# Reading a nanobody interface, edit by edit

The target is an NADPH-dependent FMN reductase-like domain-containing protein: MSAVLLVHHAPSPRLRRILEALERGLAHPELEGVEVESVPALATTDDHVLRADGYVLLTPANFGYMSGALKHFFDRTYYTCEGAVAGRPFALCVHGDDDTSGAVTSVERITTGWDLRPVAPALHLTGEPGGEDLDAASEIAATVAAHLLG

The starting binder is a nanobody (VHH): DVQLVESGGGLVQPGGSLRLSCAASGFILIAYSASWFRQAPGKEREFIGAITALSGPTYYAVSEKGRFTISRDNSKNTLYLQMNSLRPEDTAVYYCAAGPPFRDRSDEDTVDYWGQGTLVTVSS

Predicted structure:
Amino acid sequence: MSAVLLVHHAPSPRLRRILEALERGLAHPELEGVEVESVPALATTDDHVLRADGYVLLTPANFGYMSGALKHFFDRTYYTCEGAVAGRPFALCVHGDDDTSGAVTSVERITTGWDLRPVAPALHLTGEPGGEDLDAASEIAATVAAHLLG
Amino acid sequence: DVQLVESGGGLVQPGGSLRLSCAASGFILIAYSASWFRQAPGKEREFIGAITALSGPTYYAVSEKGRFTISRDNSKNTLYLQMNSLRPEDTAVYYCAAGPPFRDRSDEDTVDYWGQGTLVTVSS
Repeated sequence: MSAVLLVHHAPSPRLRRILEALERGLAHPELEGVEVESVPALATTDDHVLRADGYVLLTPANFGYMSGALKHFFDRTYYTCEGAVAGRPFALCVHGDDDTSGAVTSVERITTGWDLRPVAPALHLTGEPGGEDLDAASEIAATVAAHLLG
Repeated sequence: DVQLVESGGGLVQPGGSLRLSCAASGFILIAYSASWFRQAPGKEREFIGAITALSGPTYYAVSEKGRFTISRDNSKNTLYLQMNSLRPEDTAVYYCAAGPPFRDRSDEDTVDYWGQGTLVTVSS
């Protein structure tokens, strides 16, 4: 049974709307047979990571970096999972008021260390998420799960 | 190995119809945004339309709306382009493409995989 882990930090209404869109994408009817665990970053353990076959990561862009919550998740799980998750598909969604590039870079340094396989370039969202933004979030999350079909 | 292979091109009279196929191997096409482009002799390659991952919406270049239909058969890992009411200016090499989900699906720089192309000639 294939599983996707959605690790998220969504402290604002805008981030919550994006999180809901990611969860909707993962609930797509054509993804029947792929299990989904949606877990806040501060509650996510190495066991969650090791059990999953693919990942979706959500973080705000805070001062040019990922959120402290997501970084704390990586600090707690990196070395236990290093070497155990290589090649698994993942996607990253980052939201900020302005520049999200530093947050993406900071996450990708770590996901590269896990040798994860990005299914798409990171999704950069800014400002108030519109319908197209939320559709893109649903699509990128669903794409991770779709890579597990078969 | 990853491949996209177009087929179904050929000679057709003006007003006719043609269905192009694009068979994917080495990857699961439904997980990608899939699109059609074409290149007429001496011109830049141009976007025709796309279908989003997981049987999502299709969208088309404005000039092609109403004549062309994109579809996908997941059981055959194949993308289709149905072209109706063909005109001589539709003569081109037609390429299928697959890439990640993006808002600007017409941007060639976002394409991960290209097919080799199939020639369509519309002539009396």

Numbering runs sequentially along each chain. The target site has a helical face, where acidic E132, D133, D135 and E139 lie alongside A136, I140, A142, T143, A146 and H147. Around it are loop residues, including H28, E30, L31, A120, P121 and L149, and a strand carrying L123.

The structures here are models, and every verdict on binding is a prediction drawn from them, with nothing measured. Each trial is compared with the template, meaning the best design so far.

## CDR2 and the acidic face

What's the likely effect of T52R in CDR2 together with P100T in CDR3? Likely no real change, so the starting design remains the template. Binder T52 only grazes target E139, whereas arginine forms salt bridges with both E132 and E139. Meanwhile, threonine gives up most of the proline's packing against target A120 and P121. The pose shifts, bringing CDR1 onto target T143 and costing contacts with target E30, L31 and A146. The gains and losses may simply cancel.

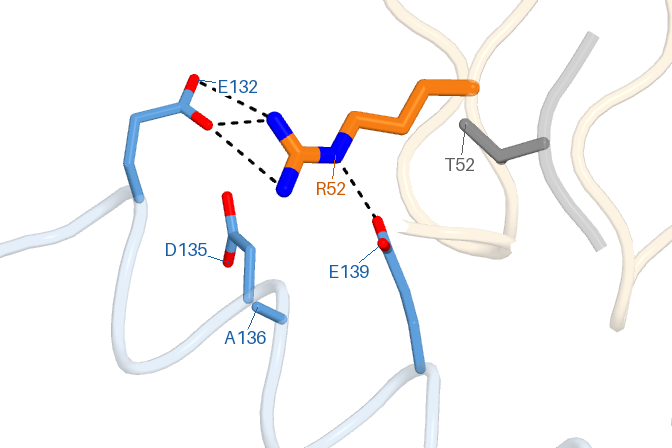
T52R is shown with the old side chain in gray, the new one in orange, and target E132, D135, A136 and E139 in blue. Dashes in these pictures mark polar contacts in a single prediction; the text counts only contacts that most of the models share.

What does the CDR2 pair L54V and P57K do to affinity for the target? It raises predicted affinity greatly, and both edits enter the template. The smaller valine still rests on target H28 and A142, gives up L31 and A146, and moves its backbone hydrogen bond from H28 to E139. Lysine forms a salt bridge with target D135, where proline had no lasting contact. Binder S55 also switches its hydrogen bonding from target E30 to E139. Better charge pairing and an easier fit may both contribute.

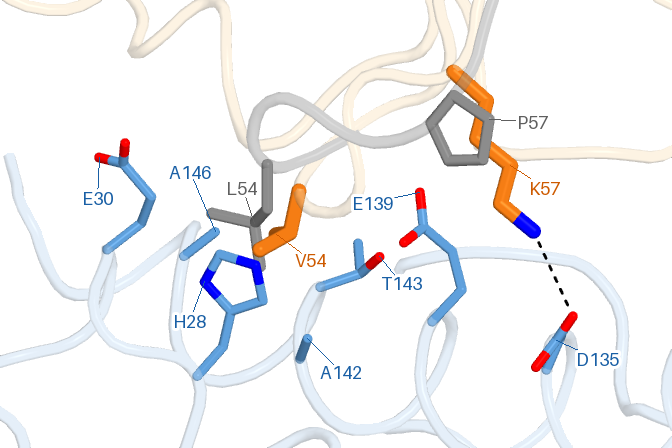
L54V and P57K are shown with target residues including H28, D135, E139 and A142.

If the binder carried A53N in CDR2, would its binding get stronger? No, it is predicted to weaken sharply, and alanine stays. Binder A53 holds target E139 through a backbone hydrogen bond, while asparagine bonds to target T143 instead. A larger side chain may keep the loop's backbone from settling against the helix.

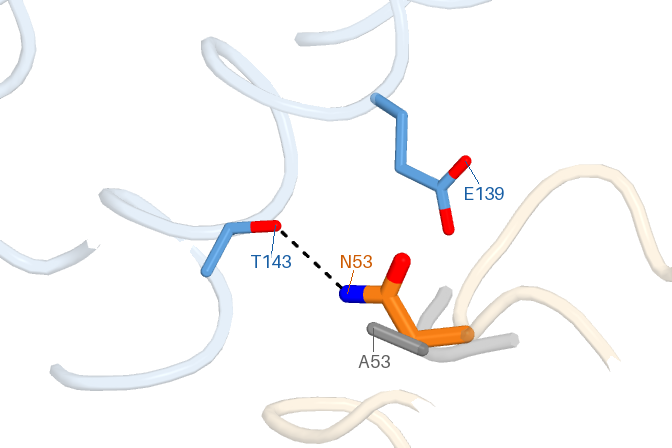
A53N is shown with target E139 and T143.

If I28L in CDR1 and S55N in CDR2 were the only differences from the template, would binding remain the same? No, it is expected to increase, and both are carried forward. Leucine keeps the isoleucine's contact with target L149, though not G150. Asparagine hydrogen-bonds to target S138, where serine bonded to E139. Target E139 also loses its bond to the backbone of binder V54, but gains packing from binder T52 and P101 and a salt bridge from R105. This rearrangement may explain the gain, which neither edit can claim alone.

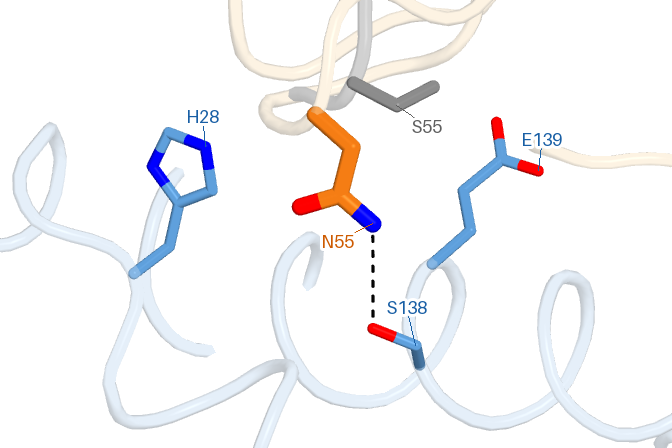
S55N is shown with target H28, S138 and E139.

Would V54T with N55Y hurt the binder's grip on the target? Yes, modeled binding weakens greatly, and the template stands. Threonine, shaped like valine but polar, keeps target H28 and A142 and loses hydrophobic L31. Tyrosine replaces the hydrogen bond to target S138 with packing on H28, S138 and E139. Binder K57 and R105 both lose their salt bridges, perhaps a cost of accommodating the bulky ring.

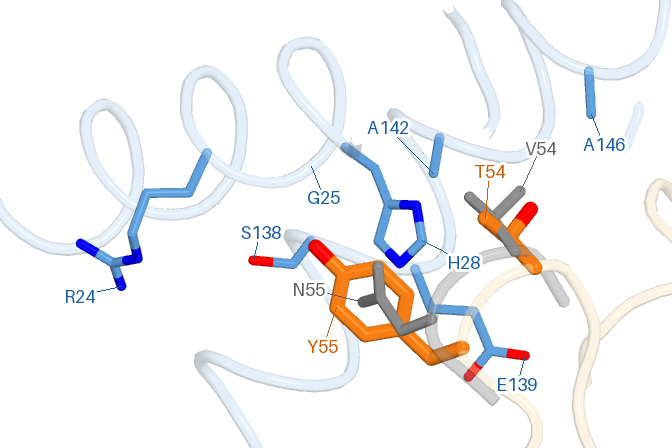
V54T and N55Y are shown with target residues including H28, S138, E139 and A142.

## The helical face and its flanking loops

What's the likely effect of A31N in CDR1 with P101N in CDR3? Likely a large loss in binding, so neither is kept. Binder A31 sits against target A146 and H147, and binder P101 against target A120, E139 and T143. The variant cannot be placed reliably, so its contacts are unknown. Polar amides plausibly fit poorly where compact nonpolar side chains sit, but either edit could be responsible.

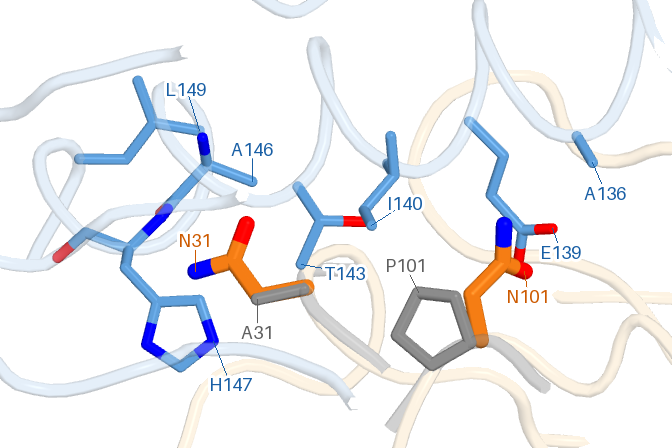
P101N and A31N are laid onto the template's pose, with target residues including E139, T143, A146 and H147.

What does V54I in CDR2 do to affinity? It lowers predicted affinity steeply, and valine remains. Isoleucine retains the valine's contacts with target H28, L31 and A142 and adds E30, but neighboring binder N55 loses its hydrogen bond to target S138. The extra carbon may crowd the loop, although these small changes hardly explain so large a loss. Touching more of the target need not mean fitting it better.

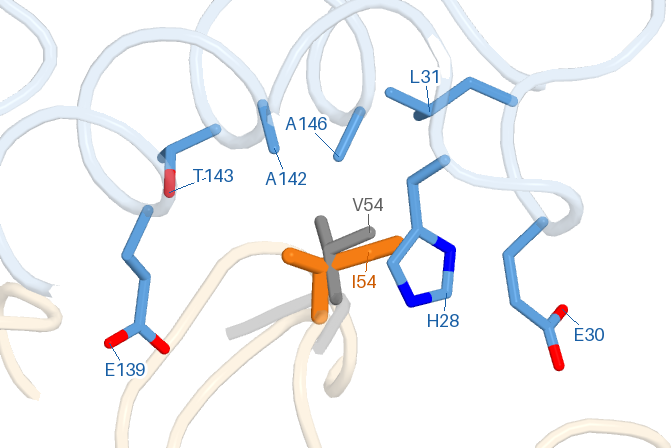
V54I is shown with target residues including H28, E30, L31 and A142.

If the binder carried L28E in CDR1 and K57R in CDR2, would binding get stronger? No, it is computed to become much weaker, and both are dropped. The binder adopts a different pose. Glutamate merely brushes target H147 and G150, whereas leucine lay against L149, and arginine pairs with target E30 in place of the lysine's partner, D135. Losing a hydrophobic contact may help unseat the binder, though arginine's separate effect is unknown.

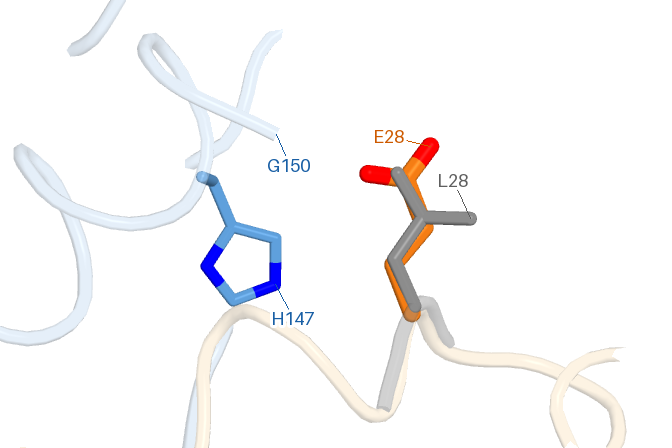
L28E is shown with target H147 and G150, with the old binder laid onto the new pose.

## CDR3 and the surface around target E139

If F102Y in CDR3 were the only difference from the template, would binding remain the same? Yes, it is predicted to stay about the same, and the template keeps phenylalanine. Both rings lean on target P121, and tyrosine's added hydroxyl finds no evident partner.

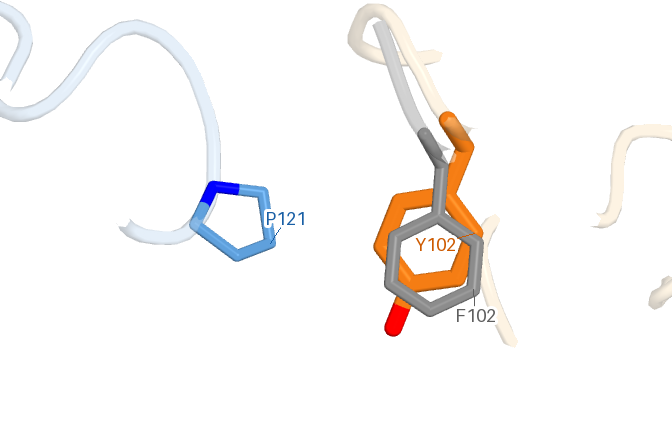
F102Y is shown with target P121.

Would A31V in CDR1 with A53W in CDR2 hurt the binder's grip? Yes, predicted binding falls drastically, and both alanines stay. In the template, binder A31 nestles against target A146 and H147, while the backbone of binder A53 bonds to target E139. The variant has no dependable pose. Crowding is a reasonable guess, since both edits add bulk close to the helix.

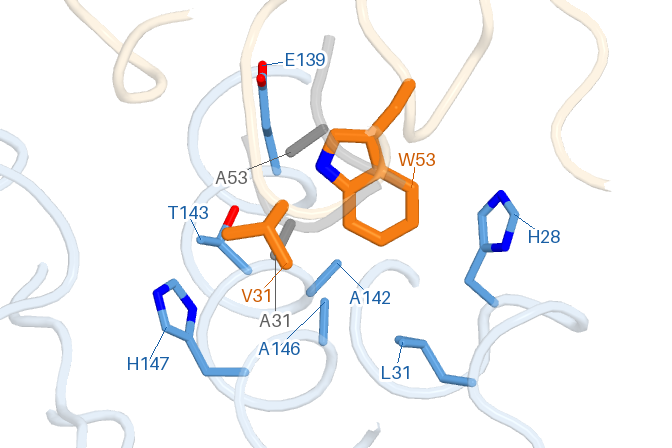
A53W and A31V are shown with target residues including E139, T143, A146 and H147.

What's the likely effect of F102V in CDR3? Likely a gain in binding, and valine joins the template. It contacts target P121 as phenylalanine did, and adjacent binder P101 now reaches target I140, although binder N55 loses its hydrogen bond to target S138. Since the two aromatic residues perform alike and valine does better, a smaller side chain may let CDR3 seat more closely.

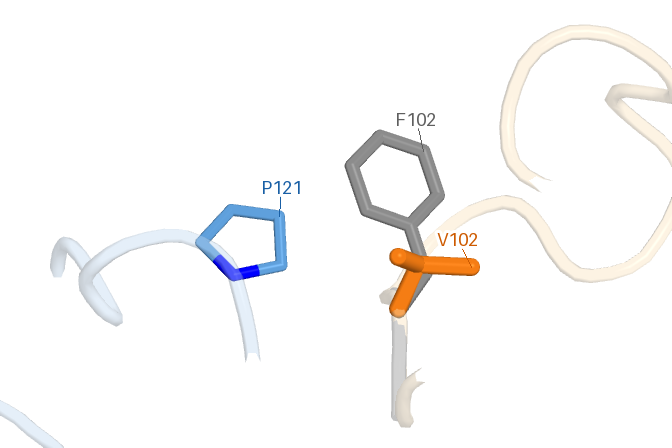
F102V is shown with target P121.

What does P101D in CDR3 do to affinity? It lowers computed affinity greatly, so proline stays. Proline fits among target A120, E139, I140 and T143. Aspartate gives up that packing and puts a negative charge beside E139, which probably repels it. Binder R105 loses its salt bridge, and binder R103 its packing on target L123 and A136. New contacts between binder N55 and target E139 apparently cannot compensate.

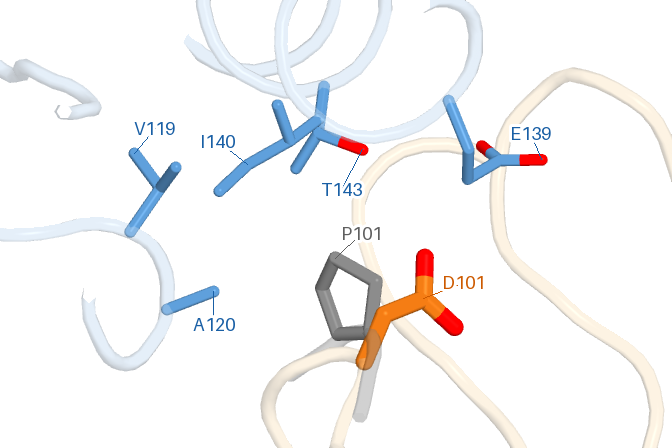
P101D is shown with target V119, A120, E139, I140 and T143.

If the binder carried S33R in CDR1, would binding get stronger? No, it is expected to stay about the same, and the template is unchanged. Serine just grazes target E139, and arginine finds no stable partner at all. Binder R105 also loses its salt bridge to E139, and the contacts do not explain why this costs so little. A positive charge near an acid does not guarantee a pairing.

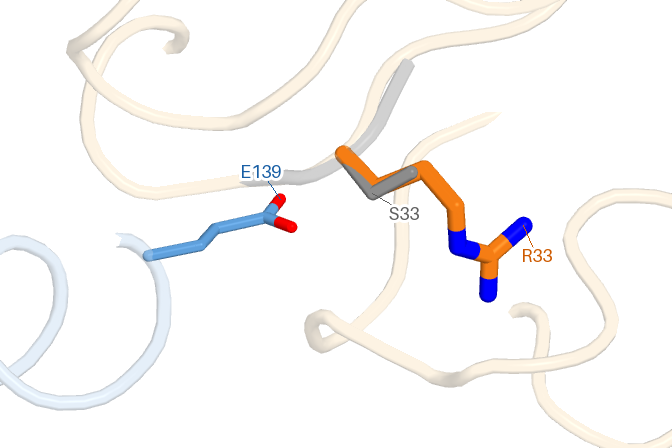
S33R is shown with target E139.

If T52Y in CDR2 and R105N in CDR3 were the only differences from the template, would binding remain the same? No, it is predicted to decrease, and neither is kept. Both positions face target E139: tyrosine makes only glancing contact where threonine packed, and the short, neutral asparagine cannot replace arginine's salt bridge. CDR3 also loses packing on target L123, A136 and I140. New backbone hydrogen bonds to target E139 and H147 may soften the loss.

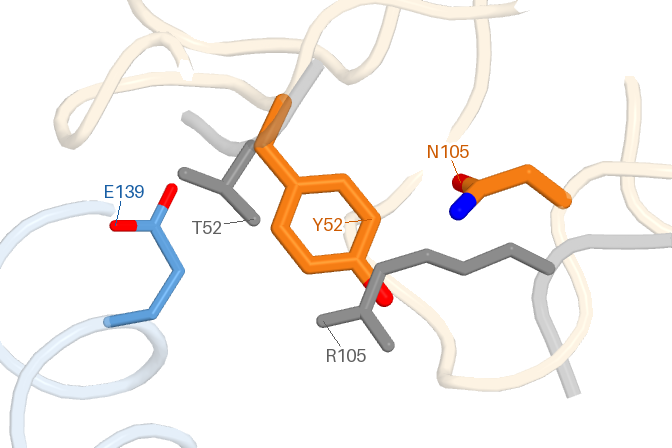
T52Y and R105N are shown with target E139.

Would P101E in CDR3 hurt the binder's grip? Yes, modeled binding weakens, and proline again stays. Of the proline's target partners, glutamate keeps only E139, bringing like charges together. Binder A53 loses its backbone bond to that residue, while CDR1 gains contacts with target T143 and G150. The loss is smaller than with aspartate, perhaps because the longer side chain retains some packing.

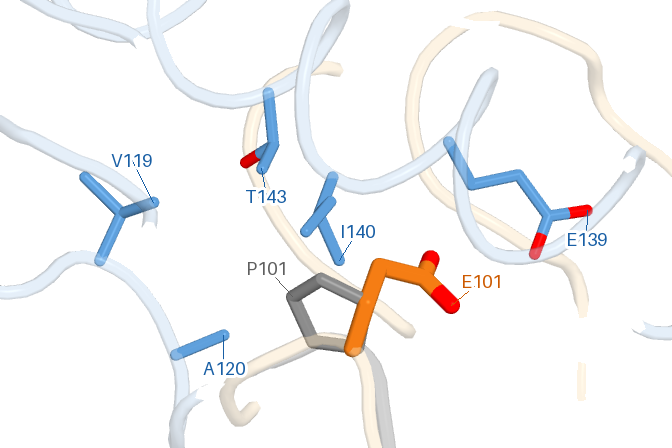
P101E is shown with target V119, A120, E139, I140 and T143.

## CDR1 and CDR2 beside target A142 and A146

What's the likely effect of A31E together with V54I? Likely a large loss in binding, so the template stands. Binder A31 rests on target A146 and H147, and binder V54 on target H28, L31 and A142, but the variant yields no trustworthy pose for comparison. V54I alone is already strongly disfavored in an earlier template, so any further cost from the larger, charged glutamate is uncertain.

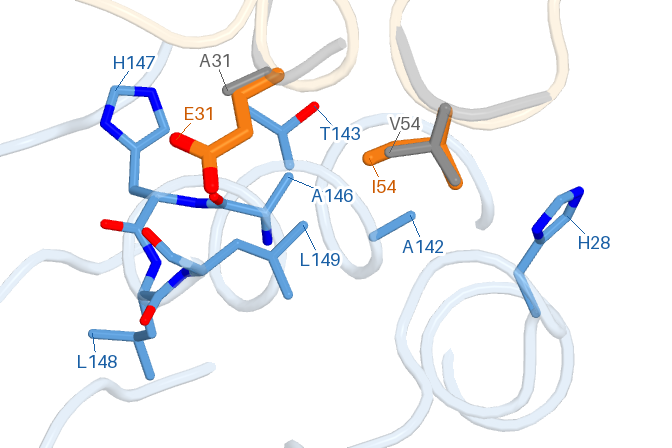
V54I and A31E are laid onto the template's pose, with target residues including H28, A142, A146 and H147.

## The whole interface

The best design carries I28L, L54V, S55N, P57K and F102V. It has a confidently modeled interface and is predicted to bind far better than the start.

Its sequence is: DVQLVESGGGLVQPGGSLRLSCAASGFLLIAYSASWFRQAPGKEREFIGAITAVNGKTYYAVSEKGRFTISRDNSKNTLYLQMNSLRPEDTAVYYCAAGPPVRDRSDEDTVDYWGQGTLVTVSS

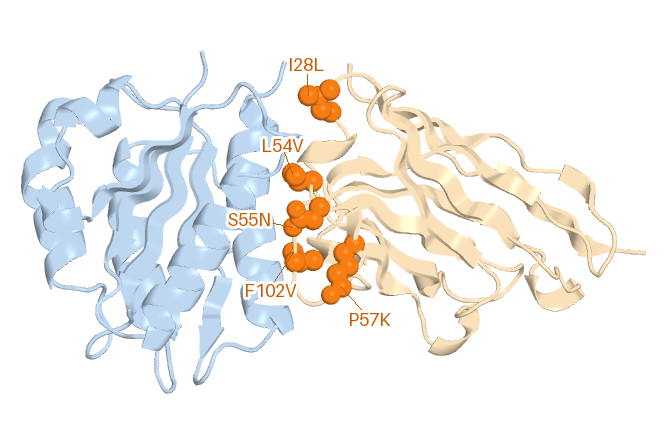
The final complex is shown with the target in pale blue, the binder in pale orange, and side chains that differ from the start as orange spheres.

The predictions favor compact side chains at the center of this interface. Binder A31 lies on target A146 and H147, binder A53 offers its backbone to target E139, and binder V54 fits against target H28, L31 and A142. In CDR3, P101 covers target A120, E139, I140 and T143, while V102 suits target P121 better than either aromatic residue tried.

Around that center, the favored design pairs positive charges with the target's acids: binder K57 with D135, R103 with D133, and R105 with E139. Binder L28 adds a hydrophobic contact with target L149. None of these residues is tested alone, so their individual contributions are less certain, and extra arginines at binder positions 33 and 52 bring no net gain in the variants tried.

The predictions argue most directly against an acid at binder position 101, asparagine at 53 and isoleucine at 54. Paired edits also suggest caution with larger residues at 31, tyrosine at 55 and an acid at 28. Overall, they favor small residues that sit close to the helical face, with positive charges placed where they can reach an acidic partner.